The target was a SnoaL-like domain-containing protein from Hyphomicrobiales.

Target sequence: MTFATPSPIKPTAHDLTERCRQTAADLVAAFAAQDIETIMSLFADDATYCDVQGAGQRGDEYHGKDAIRAAFLAGFDALGEHTYEAVAVAAEGTTAFASWVLIHGRADDPSAPRFDGADHFEMDENARVVLKKGWLKGLSAVLPEAA

Starting antibody Fv, numbered sequentially along each chain: VH: DVQLQESGPSLVKPSQTLSLTCSVTGDSITDNHWSWIRKFPGNRLEYMGYVLYSGLTNYNPSLKSRISITRDTSKNQYYLDLNSVTTEDTATYYCANYGLDYWGQGTLVTVSA VL: DIVLTQSPATLSVTPGNSVSLSCRASQSVFSRFHWYQQKSHESPRLLIKYASSLASGIPSRFRGRGRGTRFRLSINSVETEDFGMYFCQQDKNGRTTFGGGTKLEIK

All structures and binding effects described here were inferred by computation, and none was observed experimentally.

The first candidate substituted L to I at position 56 in heavy-chain CDR-H2, where L56 only grazed the target's S41 and R128. In this binder, the substitution reduced predicted binding relative to the starting design. The variant could not be placed on the target with confidence. Isoleucine branches closer to the backbone and may have suited the loop less well, but such faint contacts did not explain the loss.

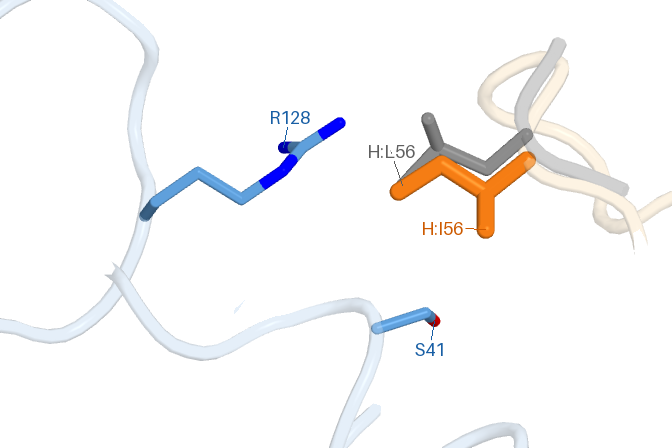
Heavy-chain L to I at position 56, overlaid on the earlier pose near target S41 and R128, with the old side chain gray, the new one orange and target residues blue. Here and below, any dashes link polar atoms that lie close in one sampled model; only those that persist from model to model count as bonds in the text.

The next candidate, also made from the starting design, substituted S to R at position 52 in light-chain CDR-L2. S52 had hydrogen-bonded to R106 in a target loop. The computed change in binding was a decrease, and no reliable pose emerged. A long, positive side chain facing the target's own arginine probably brought repulsion and crowding.

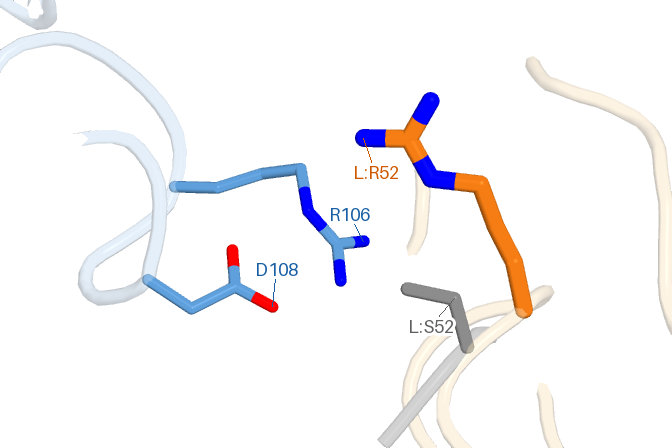
Light-chain S to R at position 52, with target R106 and D108.

Heavy-chain L56, lying lightly against target S41 and R128, was then tested with L to S at position 56. The variant's predicted affinity for the target decreased, and its placement was uncertain. Since both a similarly sized hydrophobic residue and a small polar one had fared worse, leucine's particular shape may have mattered. The starting design was kept.

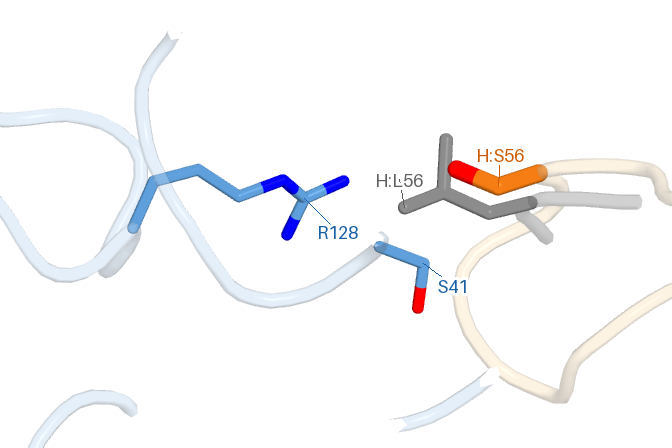
Heavy-chain L to S at position 56, with target S41 and R128.

One candidate combined Y to N at position 50, Y to T at position 53 and S to K at position 54 in heavy-chain CDR-H2 with N to W at position 93 in light-chain CDR-L3. Heavy-chain Y50 had hydrogen-bonded to target D35 and T38, Y53 had rested on Q22 and D26 and hydrogen-bonded to the latter, and S54 had no stable contact. Light-chain N93 had lain against target L73.

With these substitutions, the binder was expected to bind less readily than the starting design. No dependable pose was found. Removing the tyrosines or adding bulk in CDR-L3 could have been responsible, but the effects could not be separated.

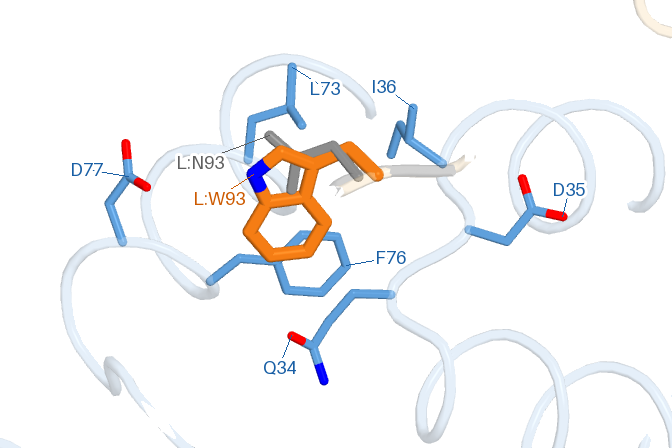
Light-chain N to W at position 93, overlaid on the earlier pose among target Q34, D35, I36, L73, F76 and D77.

In light-chain CDR-L1, the substitution R to N at position 32 replaced a residue that hydrogen-bonded to the target's A32 backbone and to Q34 while resting against A33. The modelled complex bound less tightly than the starting one, and its geometry was unresolved. Asparagine can also donate hydrogen bonds, but it probably lacked the reach to serve the same partners.

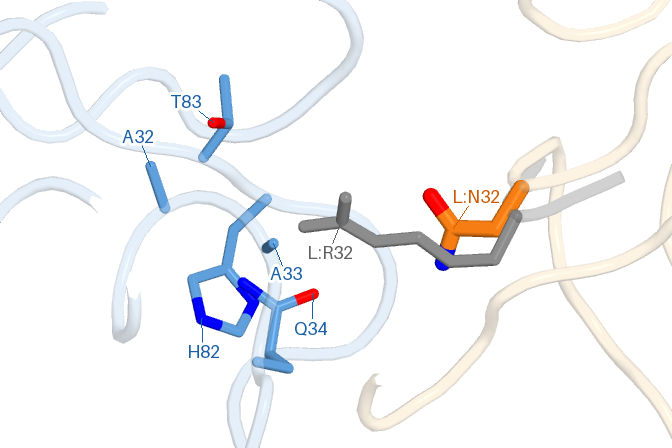
Light-chain R to N at position 32, with target A32, A33, Q34, H82 and T83.

The following candidate carried N to G at position 93 of the light chain, removing the side chain that had touched target L73. Its predicted hold on the target was far tighter, and it became the best design so far.

G93 formed a backbone-to-backbone hydrogen bond with target A33, and the pose shifted. Heavy-chain L52 gained packing against target D26, heavy-chain Y53 against A25, and light-chain S31 against R106. The heavy chain gave up the hydrogen bonds from Y53 to D26 and from Y98 to D35, along with N58's contact with E37. Glycine's small size and flexibility probably let CDR-L3 approach the target backbone, allowing a better overall fit.

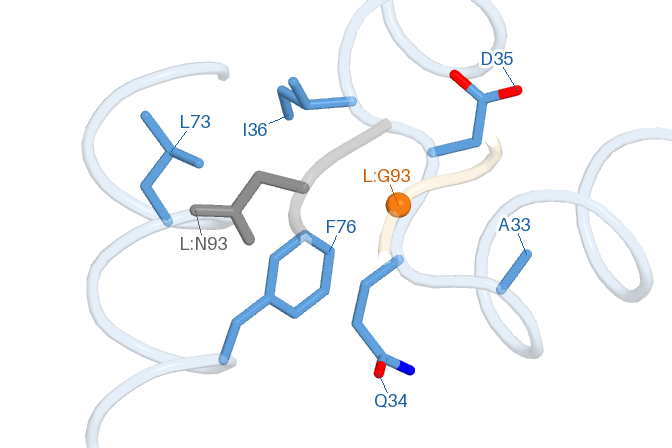
Light-chain N to G at position 93, with target A33, Q34, D35, I36, L73 and F76.

On that glycine design, the light chain received R to Y at position 32 and Y to Q at position 50. R32 had hydrogen-bonded to target Q34 and the backbones of A32 and H82, and had touched A33. Y50, in CDR-L2, had lain against target D108. Together, the substitutions sharply reduced predicted binding and were dropped. No trustworthy pose remained. Losing arginine's hydrogen bonds was a plausible cause, consistent with the asparagine variant, although losing the ring at position 50 may also have contributed.

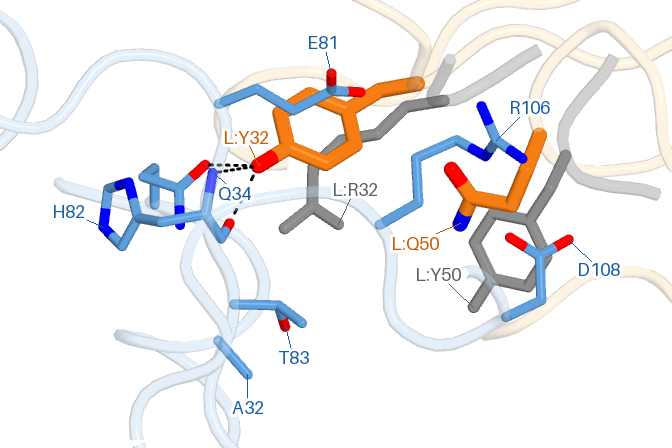
Light-chain R to Y at position 32 and Y to Q at position 50, with target A32, Q34, E81, H82, T83, R106 and D108.

Another candidate paired heavy-chain L to P at position 52 with light-chain F to D at position 30. L52, in CDR-H2, had packed against target D26 and T38, and F30, in CDR-L1, against G80 and E81. Computed binding increased over the best design so far, and both substitutions were carried forward.

P52 kept only the D26 contact, while D30 touched E81 and placed like charges close together. Heavy-chain Y53 picked up target Q22 and light-chain Y50 picked up A107, but heavy-chain Y50 lost its bond to D35 and L56 its contact with L42. These contacts did not explain the gain, and neither substitution could be credited alone.

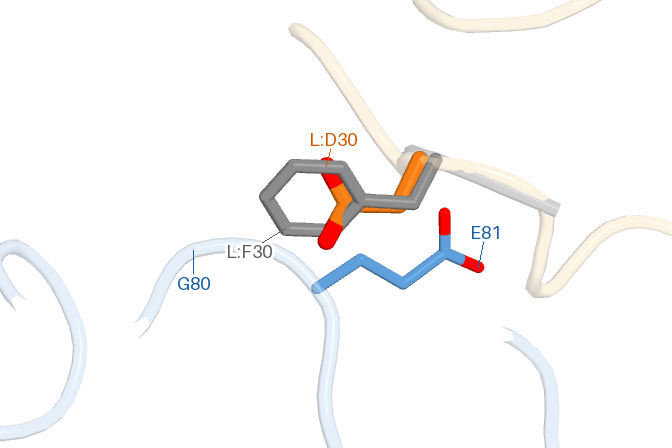
Light-chain F to D at position 30, with target G80 and E81.

From there, a candidate combined heavy-chain P to L at position 52 and T to A at position 57 with light-chain D to W at position 30 and S to D at position 52. Heavy-chain P52 had touched target D26, and T57 had no persistent contact. Light-chain D30 had sat against E81, and S52 had hydrogen-bonded to R106. The variant's predicted affinity increased, making it the best design so far.

The restored heavy-chain L52 again reached both D26 and T38, while A57 made no lasting contact. Light-chain W30 spread across target Q34, G80 and E81, and D52 formed a salt bridge with R106. Hydrogen bonds appeared from heavy-chain Y50 to D35, light-chain R32 to Q34 and the light-chain Y50 backbone to R106, while the recent Q22 and A107 contacts disappeared. Broader packing and better-matched charges probably helped, though no substitution was isolated. The salt bridge fitted the earlier result with arginine at light-chain position 52.

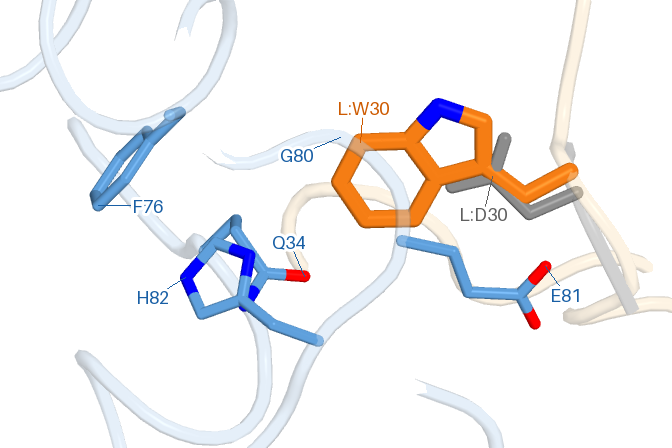
Light-chain D to W at position 30, with target Q34, F76, G80, E81 and H82.

Next came F to L at position 33 in light-chain CDR-L1, where F33 had no consistent contact with the target. The binder was expected to bind about as before, and the substitution was not kept. L33 also stayed out of contact, suggesting that either hydrophobic side chain could support the loop.

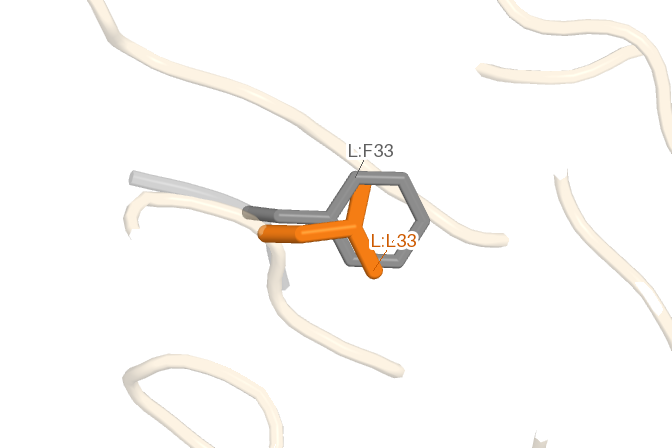
Light-chain F to L at position 33, with no target residue near enough to be drawn.

The substitution R to W at position 32 replaced the light-chain arginine that touched target A33 and hydrogen-bonded to Q34 and the A32 and H82 backbones. The complex was predicted to bind less tightly than the best design so far, so arginine stayed. W32 lay against A33 and T83 without those hydrogen bonds. Light-chain S31 also lost its backbone bond to E81, and light-chain Y50 its contact with D108. Taken with the other variants here, this suggested that the site needed a long hydrogen-bond donor more than bulk.

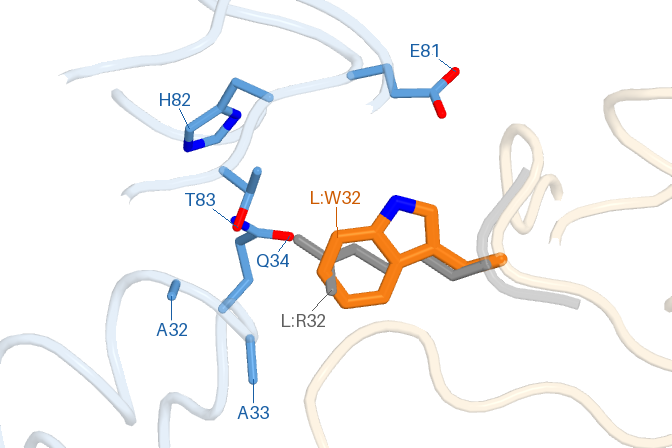
Light-chain R to W at position 32, with target A32, A33, Q34, E81, H82 and T83.

In heavy-chain CDR-H1, H to L at position 33 replaced a histidine that hydrogen-bonded to D26 on a target helix. The modelled hold on the target became tighter, and this candidate took over as the best design so far. L33 merely brushed target A29. A nonpolar side chain may have sat more comfortably beside that alanine, but so slight a contact did not account for the gain.

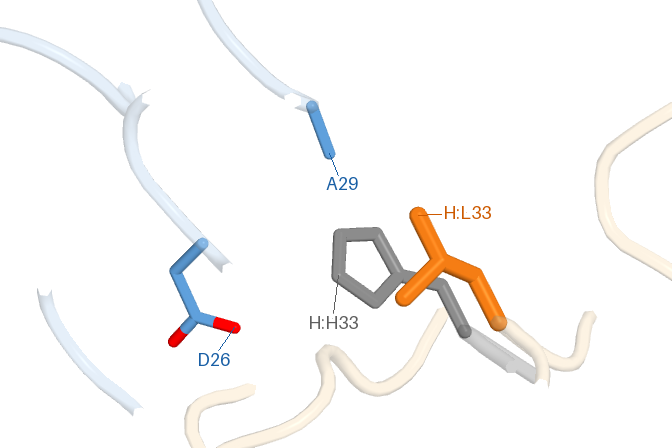
Heavy-chain H to L at position 33, with target D26 and A29.

That design then received light-chain W to R at position 30 and S to R at position 31. W30 had covered target Q34, G80 and E81, while S31 had hydrogen-bonded to E81 through both backbone and side chain and had touched R106. In this binder, the pair reduced predicted binding and was set aside.

R30 kept G80 and E81 but no longer reached Q34. R31 formed a salt bridge with E81, yet also lay close to the positive R106. Light-chain R32 gained packing on A33 but lost its bond to Q34, and light-chain S53 lost its bond to R106. Repulsion and lost hydrogen bonds may have outweighed the salt bridge, though neither arginine was tested alone.

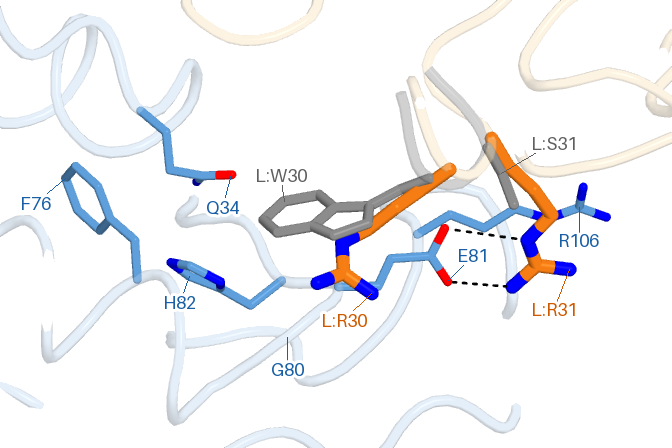
Light-chain W to R at position 30 and S to R at position 31, with target Q34, F76, G80, E81, H82 and R106.

In light-chain CDR-L2, S to K at position 53 replaced a serine that hydrogen-bonded to target R106 and D108. Computed binding was essentially unchanged, and serine was retained. K53 rested against D108 without a salt bridge. Its packing may have offset the lost bonds, or those bonds may have contributed little.

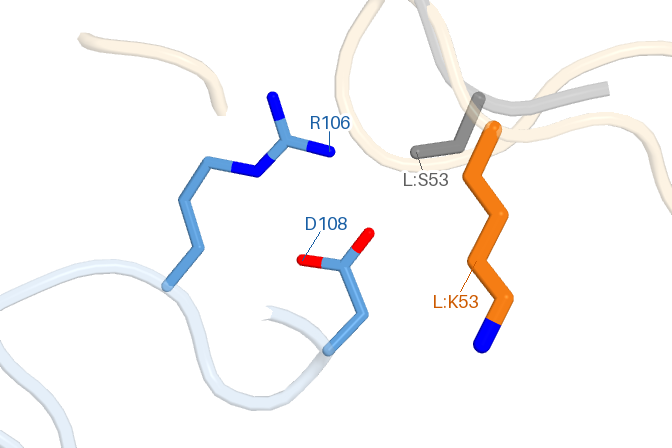
Light-chain S to K at position 53, with target R106 and D108.

The best design overall was the candidate that introduced heavy-chain L33. It had a confidently modelled interface and was predicted to bind far better than the start. It carried heavy-chain H to L at position 33 and T to A at position 57, with light-chain F to W at position 30, S to D at position 52 and N to G at position 93.

Final sequence: VH: DVQLQESGPSLVKPSQTLSLTCSVTGDSITDNLWSWIRKFPGNRLEYMGYVLYSGLANYNPSLKSRISITRDTSKNQYYLDLNSVTTEDTATYYCANYGLDYWGQGTLVTVSA VL: DIVLTQSPATLSVTPGNSVSLSCRASQSVWSRFHWYQQKSHESPRLLIKYADSLASGIPSRFRGRGRGTRFRLSINSVETEDFGMYFCQQDKGGRTTFGGGTKLEIK

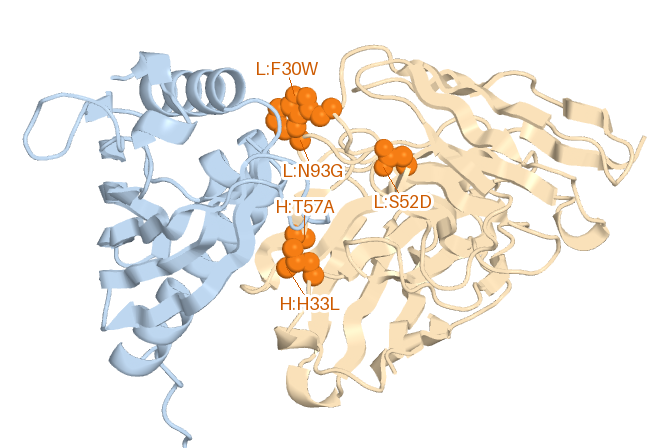
The whole final complex, with the target pale blue, the binder pale orange and side chains that differ from the start as orange spheres.

Around target A32 to Q34, the predictions favored glycine at light-chain position 93, for a close backbone approach, and arginine at position 32, for long-reaching hydrogen bonds. Along the target's G80 and E81 loop, the preferred light chain offered a broad aromatic W30, a small polar S31 and a salt bridge from framework R67. At target R106 and D108 it offered an acidic D52 beside Y50, with serine or lysine tolerated at position 53. The support for W30 and D52 came only from combined substitutions.

On the heavy chain, the predictions favored leucine at positions 33 and 56, near target A29 and L42. L52 and Y53 packed around target D26, the Y53 backbone and S54 hydrogen-bonded to it, and Y50 and N58 supplied hydrogen bonds at D35. The predictions argued against replacing light-chain R32 with shorter or aromatic residues, exchanging heavy-chain L56 for isoleucine or serine, and placing arginine close to the target's R106.